User: The target is a phage related protein from Bartonella.

Target sequence: MKADMDKIIREEARLIILKGLACERSETLSSAMIERLLYSYGIRRDRDFVHNELSWMEDQGAVTLKQMGSVFLRR

Starting antibody Fv, each chain numbered sequentially: VH: EVQLQQSGPELEKPGASVKISCMASGYTFTQSFMNWVKQSNGKSLEWIGNILPLMSTTRYNQKFKDKATLTVDKSSSTAYMQLKSLTSEDSAVYYCARDSPDSDPGGALDYWGQGTSVTVSS VL: DIVMTQSPATLSVTPGDRVSLSCRASQSIGTNLHWYQQKSHESPRLLIKYASESVIPSRFSGSGSGSDFTLSINSVEPEDVGVYYCQNNTHDTVTFGSGTKLEIK

The two are predicted to dock like this:
Amino acid sequence: MKADMDKIIREEARLIILKGLACERSETLSSAMIERLLYSYGIRRDRDFVHNELSWMEDQGAVTLKQMGSVFLRR
Amino acid sequence: EVQLQQSGPELEKPGASVKISCMASGYTFTQSFMNWVKQSNGKSLEWIGNILPLMSTTRYNQKFKDKATLTVDKSSSTAYMQLKSLTSEDSAVYYCARDSPDSDPGGALDYWGQGTSVTVSS
Amino acid sequence: DIVMTQSPATLSVTPGDRVSLSCRASQSIGTNLHWYQQKSHESPRLLIKYASESVIPSRFSGSGSGSDFTLSINSVEPEDVGVYYCQNNTHDTVTFGSGTKLEIK
Repeated sequence: MKADMDKIIREEARLIILKGLACERSETLSSAMIERLLYSYGIRRDRDFVHNELSWMEDQGAVTLKQMGSVFLRR
Repeated sequence: EVQLQQSGPELEKPGASVKISCMASGYTFTQSFMNWVKQSNGKSLEWIGNILPLMSTTRYNQKFKDKATLTVDKSSSTAYMQLKSLTSEDSAVYYCARDSPDSDPGGALDYWGQGTSVTVSS
Repeated sequence: DIVMTQSPATLSVTPGDRVSLSCRASQSIGTNLHWYQQKSHESPRLLIKYASESVIPSRFSGSGSGSDFTLSINSVEPEDVGVYYCQNNTHDTVTFGSGTKLEIK
């Protein structure tokens, strides 16, 4: 039950992050902005959650992480 | 410098609708929540709701969810609030205010517009 | 929703006085409490965020955590006349106190 909810939340968060990056003209968001974006969808998780999801997405080739916590959509 | 410039005073009849604008400058409009606040009788402050312009995600105070509609125009960096079915109880000063980018989401409101007076005649 | 109770409703003081304004939350809100000043015919202005973090260097200081919070003015000046509000945003809702009007005798 808890594990299933955590998986669903992570998958939704990843989708929202990709949509937000696609909406931004630069295709770049800071990790702080991503936290705000997730918050606006009802995903109220801390910066560590955001960082872990971004790291996973980078490992999958979906995004690129830069210094200062900037995130770029990988095409 | 951050500025929030609101539209001018409104005088309306009961039952009408009004749309108030808040034009933002001096920061990245898409990346801060824009909040709307009602001030009644020059004192009572009530939060109406907010919108994150990036994807137009909104949250409303339940008291206002059937009264107010929040929208944005990203190309002009302008937030809007529409009030419908106006009654004398809607007569108030309405402010836009952004959340502080250095706070947790939905945190302190660090810049405020000058306010828009709405008067609903009897 | 969290109810914010401010006291007193009106505070009449003499220039130079040290004053304290109270804000009480109906539930514990940690330090998620912000203070605003509103002068006549002006918009609210953020003074203190997160209970004690001053936004600008001033005679204003904030203290408290949990449910009891205080805004202190160490030496009141005539320009401090106005209404002071506390605000929290715990539980995804922004709520304001009813305000304390500060006036000069």

Expert: All structures and binding changes here are computed, not measured.

User: The first candidate combines H:T30W, H:S100K and H:P105R, where H: marks the heavy chain, L: the light, and target residues go unprefixed. H:Thr30 hydrogen-bonds to Glu24, the H:Ser100 backbone to Arg36, and H:Pro105 rests against Arg36 and Tyr39. These substitutions would impair predicted recognition. True?

Expert: True, predicted recognition falls sharply, and no reliable pose emerges. Added positive charge near Arg36 may be unwelcome, though no substitution is isolated.

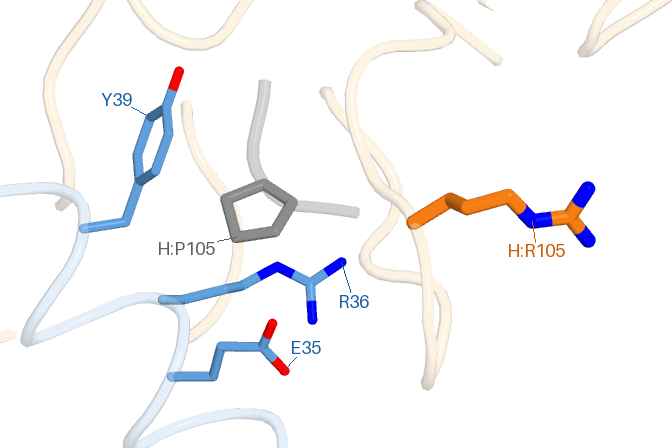
H:P105R is overlaid on the earlier pose by Glu35, Arg36 and Tyr39, with the old side chain gray, the new orange and target residues blue. Dashes in these pictures mark polar contacts in a single prediction; some don't hold up in repeat predictions, and the text doesn't count them.

User: H:Phe33, in CDR-H1, lies against Arg36, Tyr39 and Ser40. If H:F33V were the only difference, would predicted binding remain the same?

Expert: No, it would decrease greatly, leaving the pose uncertain. Valine probably cannot replace the ring's broad contact with the target helix.

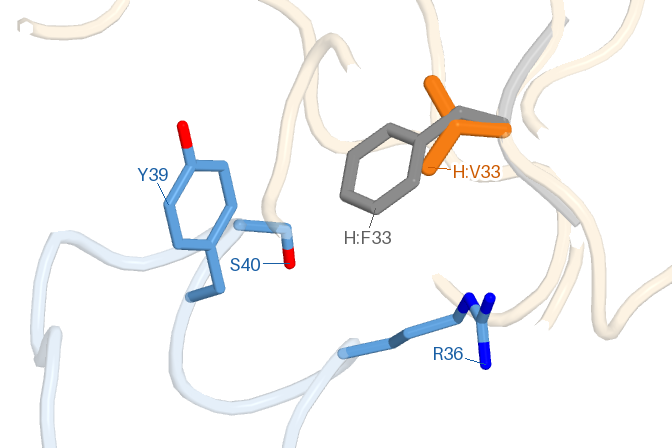
H:F33V is overlaid on the earlier pose near Arg36, Tyr39 and Ser40.

User: I only have budget for predicted improvements. Does H:S103M qualify? H:Ser103, in CDR-H3, makes a backbone hydrogen bond to Arg36.

Expert: It doesn't; predicted binding is flat. Methionine finds no lasting contact, and Arg36 also loses its H:Asp99 salt bridge and H:Ser100 hydrogen bond, suggesting these links are dispensable.

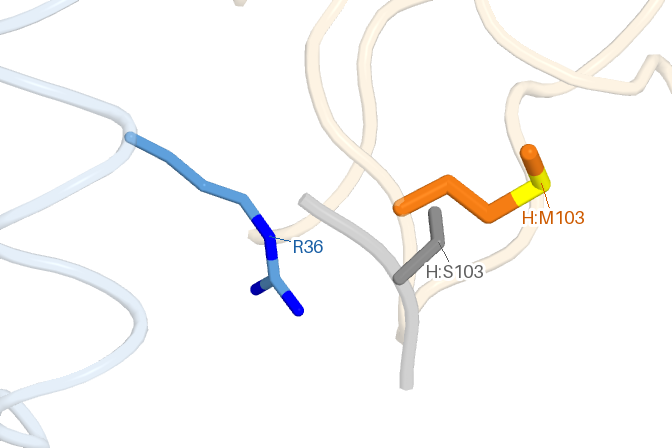
H:S103M is shown with Arg36.

User: In CDR-H2, H:Leu52 touches Met33, Arg36 and Ser40, while H:Leu54 touches Glu24, Leu29, Met33 and Leu37. H:L52W with H:L54I would impair predicted recognition. True?

Expert: True, it is modelled as far weaker, with no dependable pose. This largely hydrophobic patch may not accommodate tryptophan's bulk, isoleucine's earlier branching, or both.

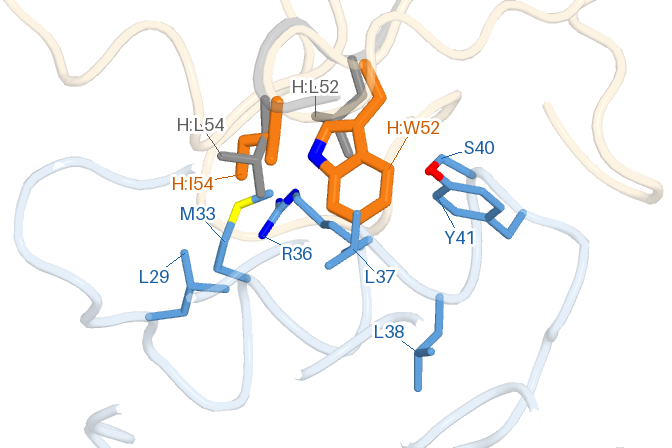
H:L52W and H:L54I are overlaid on the earlier pose around Leu29, Met33, Arg36 and Leu37.

User: Next come H:D99E, H:P105V and L:I29V. H:Asp99 pairs with Arg36, H:Pro105 touches Arg36 and Tyr39, and L:Ile29 has no stable target contact. Would predicted binding remain the same?

Expert: Yes, roughly. H:Glu99 loses the salt bridge, H:Val105 touches Glu35 and Tyr39, and L:Val29 stays uninvolved. Tyr39 trades a hydrogen bond with L:Asp92 for contact with L:His91, so gains and losses may cancel.

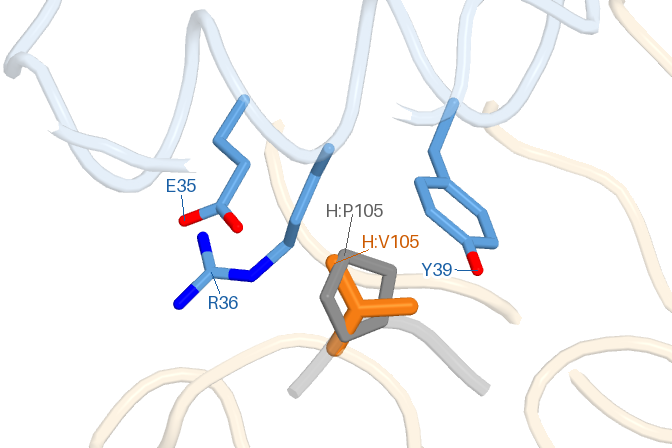
H:P105V is shown with Glu35, Arg36 and Tyr39.

User: H:Gln31 touches Met33, and the H:Pro101 backbone hydrogen-bonds to Arg36. Does H:Q31H with H:P101L qualify as a predicted improvement?

Expert: It qualifies; predicted binding goes up, making this the best design so far. H:His31 keeps Met33, hydrogen-bonds to Glu24 and bonds to Arg36 through its backbone. H:Leu101 only grazes Arg36, which loses its links to H:Asp99 and H:Ser100. Histidine's polar ring plausibly suits this boundary between charged and hydrophobic residues, but either substitution could contribute.

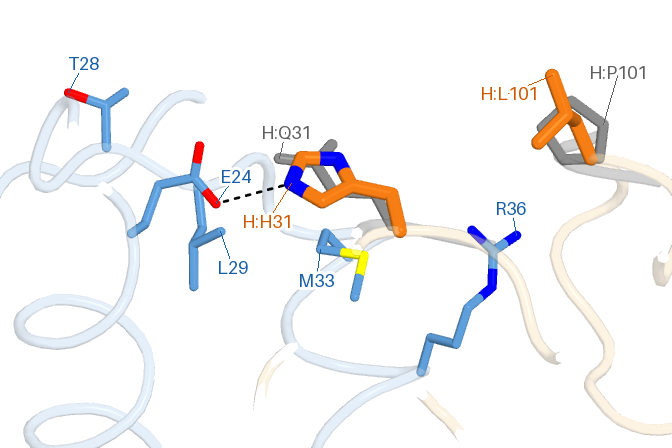
H:Q31H and H:P101L are shown with Glu24, Leu29, Met33 and Arg36.

User: Now H:Phe33 touches Arg36 and Ser40, H:Met55 touches Lys19, Leu37 and Tyr41, and H:Arg59 sits near the likewise positive Arg44. Combining H:F33Q, H:M55W and H:R59V would impair predicted recognition. True?

Expert: True, severely, and the model settles on no clear pose. Losing the H:Phe33 ring again is a likely cause, and tryptophan may crowd methionine's site.

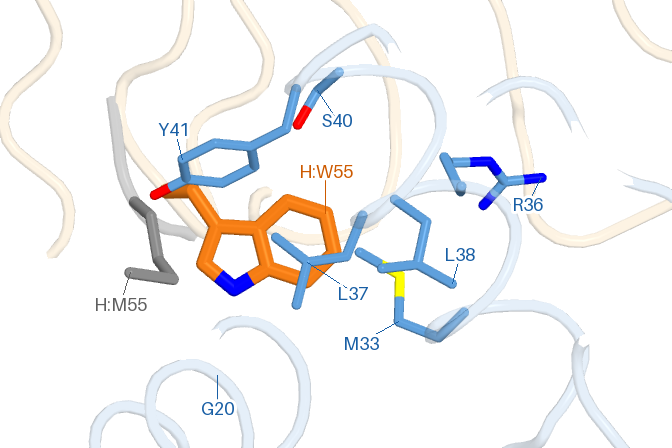
H:M55W is overlaid on the earlier pose near Gly20, Leu37 and Tyr41.

User: Take H:R59W, H:D99E and L:I29V. H:Arg59 neighbors Arg44, while H:Asp99 and L:Ile29 now make no consistent target contact. Would predicted binding remain the same?

Expert: No, it would increase, and all three carry forward. H:Trp59 lies against Ser40, Gly42 and Arg44 and hydrogen-bonds to the Ser40 backbone, although L:Asp92 loses its bonds to Tyr39 and Arg44. The other two remain uninvolved and appeared in an earlier neutral candidate. Replacing charge repulsion with an aromatic surface is therefore the likeliest explanation, though it is not isolated.

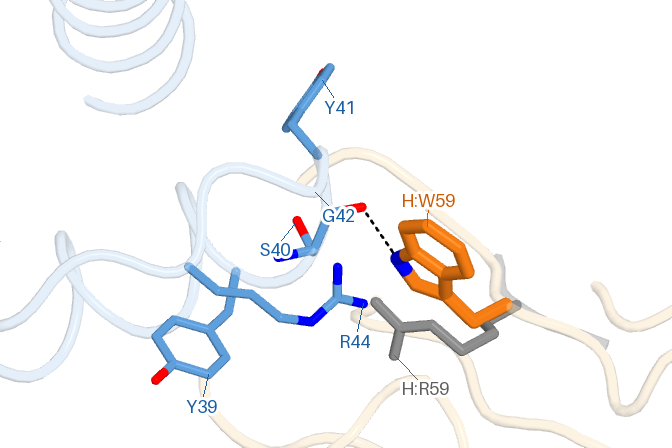
H:R59W is shown with Ser40, Gly42 and Arg44.

User: H:His31 engages Glu24, Met33 and Arg36, and L:Asp92 leans against Arg44. Does H:H31I with L:D92E earn a place in my budget?

Expert: It doesn't; predicted binding goes far down, without a trustworthy pose. Isoleucine's side chain cannot hydrogen-bond to Glu24, which may matter, but the longer glutamate could also fit poorly.

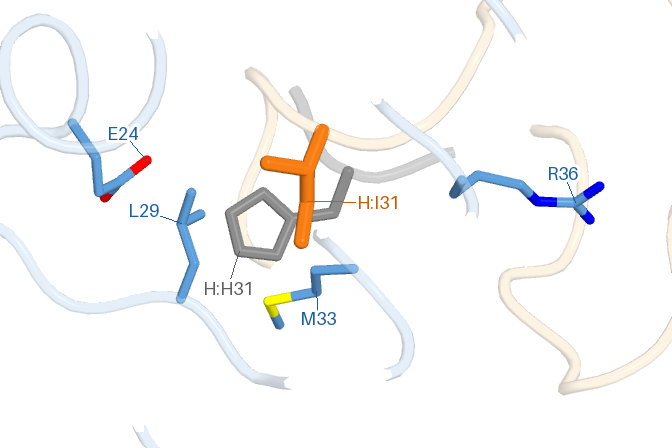
H:H31I is shown with Glu24, Leu29, Met33 and Arg36.

User: H:Thr57 hydrogen-bonds to Ser40 and nestles against Ser40 and Tyr41. H:T57S would impair predicted recognition. True?

Expert: True, and the predicted loss is large. Serine keeps those contacts, and L:Asp92 even regains its salt bridge with Arg44, so the contacts don't explain it. Threonine's methyl group may fill space or steady the hydroxyl.

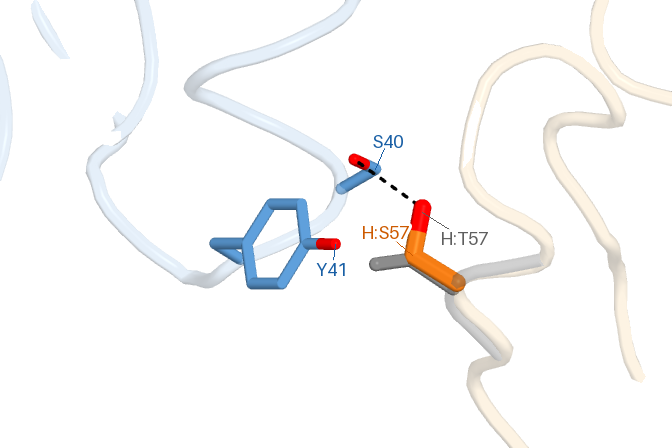
H:T57S is shown with Ser40 and Tyr41.

User: L:His91, in CDR-L3, touches Tyr39. If L:H91I were the only difference from the best design so far, would predicted binding remain the same?

Expert: No, it would increase, so L:H91I is kept. Isoleucine still touches Tyr39, and a hydrophobic side chain may suit that ring better. Arg44 exchanges its packing against H:Trp59 and L:Asp92 for a backbone hydrogen bond with L:Thr90 and a salt bridge with L:Asp92. That bridge also appeared with H:T57S, so it guarantees nothing alone.

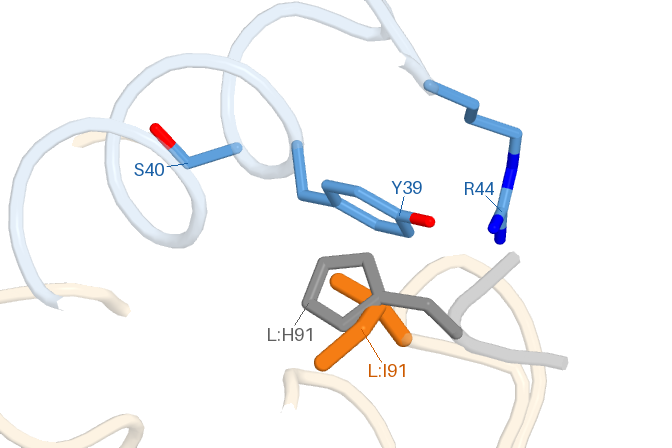
L:H91I is shown with Tyr39, Ser40 and Arg44.

User: H:Met55 touches Lys19, Cys23, Leu37 and Tyr41, H:Trp59 hydrogen-bonds to Ser40 and covers Gly42, and H:Leu101 brushes Arg36. Do H:M55F, H:W59R and H:L101G together qualify as a predicted improvement?

Expert: They don't; predicted binding drops steeply. H:Phe55 touches only Gly20 and Leu37, H:Arg59 merely skims Tyr39 through Gly42, and H:Gly101 remains marginal. H:His31 also loses its bond to Glu24. A rigid ring may fit worse than flexible methionine, and removing tryptophan probably adds to the loss.

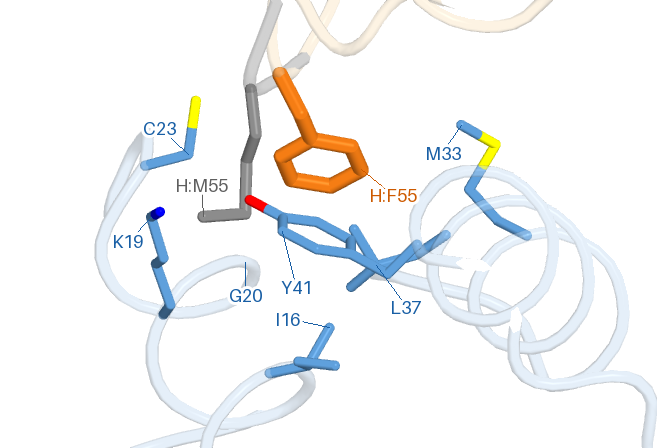
H:M55F is shown with Lys19, Gly20, Cys23, Leu37 and Tyr41.

User: L:Asp92 forms a salt bridge with Arg44. Combining L:D92S with H:M55F and H:W59R, which replace the same contacts as before, would impair predicted recognition. True?

Expert: True, predicted recognition is again much poorer. L:Ser92 holds no lasting contact, H:Phe55 touches Gly20, Leu29 and Leu37, and H:Arg59 hardly engages. The shared heavy-chain pair is the likely cause, leaving the salt bridge's value unresolved.

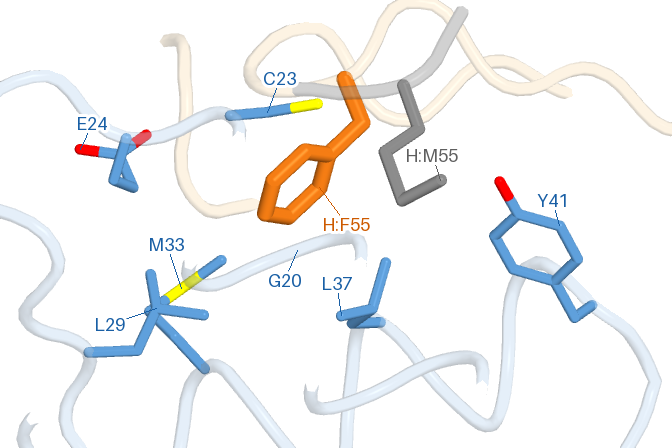
H:M55F is shown with Gly20, Leu29, Leu37 and Tyr41.

User: H:Phe33 still lies against Arg36 and Ser40. With H:F33V alone on the best design so far, would predicted binding remain the same?

Expert: No, it would decrease greatly here too. Valine retains only Arg36, while H:Leu52 loses contact with Ser40 and H:Trp59 its hydrogen bond there. New contacts with Glu24 and Arg36 don't compensate. The ring seems to help seat its neighbors against the helix.

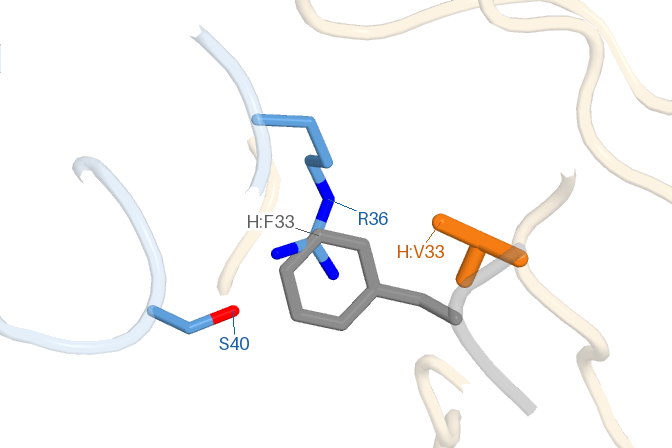
H:F33V is shown with Arg36 and Ser40.

User: H:Trp59 holds Ser40 and Gly42, H:Leu101 grazes Arg36, and H:Pro105 touches Glu35, Arg36 and Tyr39. Is H:W59R with H:L101G and H:P105S worth my budget?

Expert: It isn't; predicted binding goes well down. H:Arg59 touches Tyr39 and hydrogen-bonds to its backbone, but again sits near positive Arg44. H:Gly101 scarcely reaches Ala32 and Arg36, and H:Ser105 disengages. Renewed repulsion and lost nonpolar contact could both contribute.

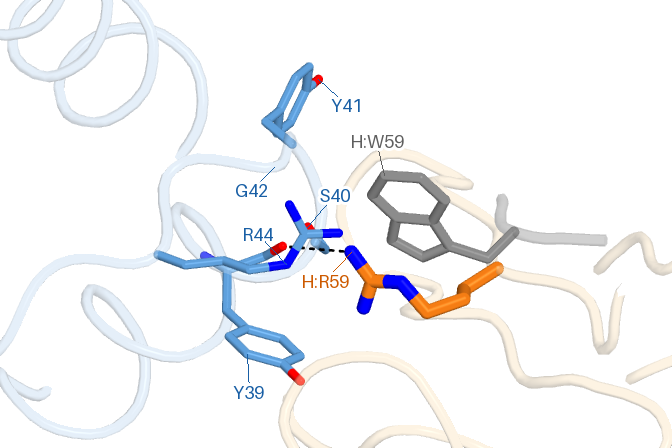
H:W59R is shown with Tyr39, Ser40, Gly42 and Arg44.

User: H:Phe33 touches Arg36 and Ser40, while Arg44 bonds with the L:Thr90 backbone and the L:Asp92 side chain. Combining H:F33W, L:T90S and L:D92V would impair predicted recognition. True?

Expert: True, the predicted loss is large and the pose unresolved. Tryptophan may be too big here, and valine cannot form the salt bridge, but their effects cannot be separated.

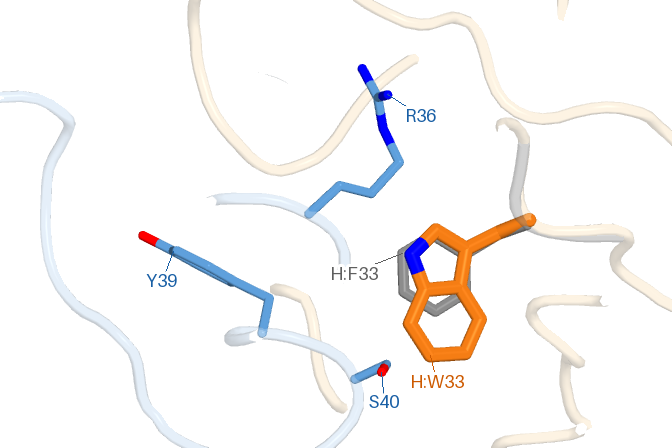
H:F33W is overlaid on the earlier pose near Arg36, Tyr39 and Ser40.

User: Which design is best overall?

Expert: The one carrying H:Q31H, H:R59W, H:D99E, H:P101L, L:I29V and L:H91I. It is predicted to bind far better than the start, with a confidently modelled interface.

Final sequence: VH: EVQLQQSGPELEKPGASVKISCMASGYTFTHSFMNWVKQSNGKSLEWIGNILPLMSTTWYNQKFKDKATLTVDKSSSTAYMQLKSLTSEDSAVYYCARESLDSDPGGALDYWGQGTSVTVSS VL: DIVMTQSPATLSVTPGDRVSLSCRASQSVGTNLHWYQQKSHESPRLLIKYASESVIPSRFSGSGSGSDFTLSINSVEPEDVGVYYCQNNTIDTVTFGSGTKLEIK

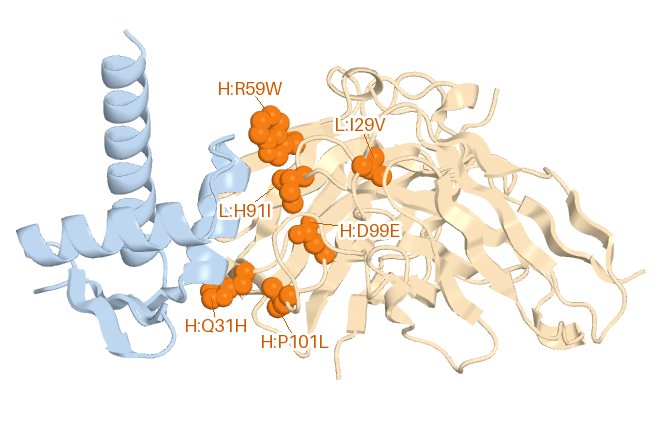
The whole final complex shows the target pale blue, the binder pale orange and the substituted side chains as orange spheres.

User: What does this target want from a binder?

Expert: The predictions favor close nonpolar coverage of the helix spanning Met33 to Tyr41, with polar bonds around it. Single substitutions support H:Phe33 against Arg36 and Ser40, H:Thr57 against Ser40 and Tyr41, and hydrophobic L:Ile91 against Tyr39.

Combined substitutions suggest keeping H:Leu52, H:Leu54 and flexible H:Met55 around Leu37, hydrogen-bonding H:His31 at Glu24, aromatic H:Trp59 over Ser40 and Gly42, and a small nonpolar residue like H:Pro105 by Tyr39. Acidic L:Asp92 complements Arg44, though its worth is less certain, and the CDR-H3 polar links to Arg36 appear expendable.

The predictions argue against shrinking H:Phe33 or H:Thr57 and, more tentatively, against larger rings at H:33, H:52 or H:55 and positive charge near Arg36 or Arg44.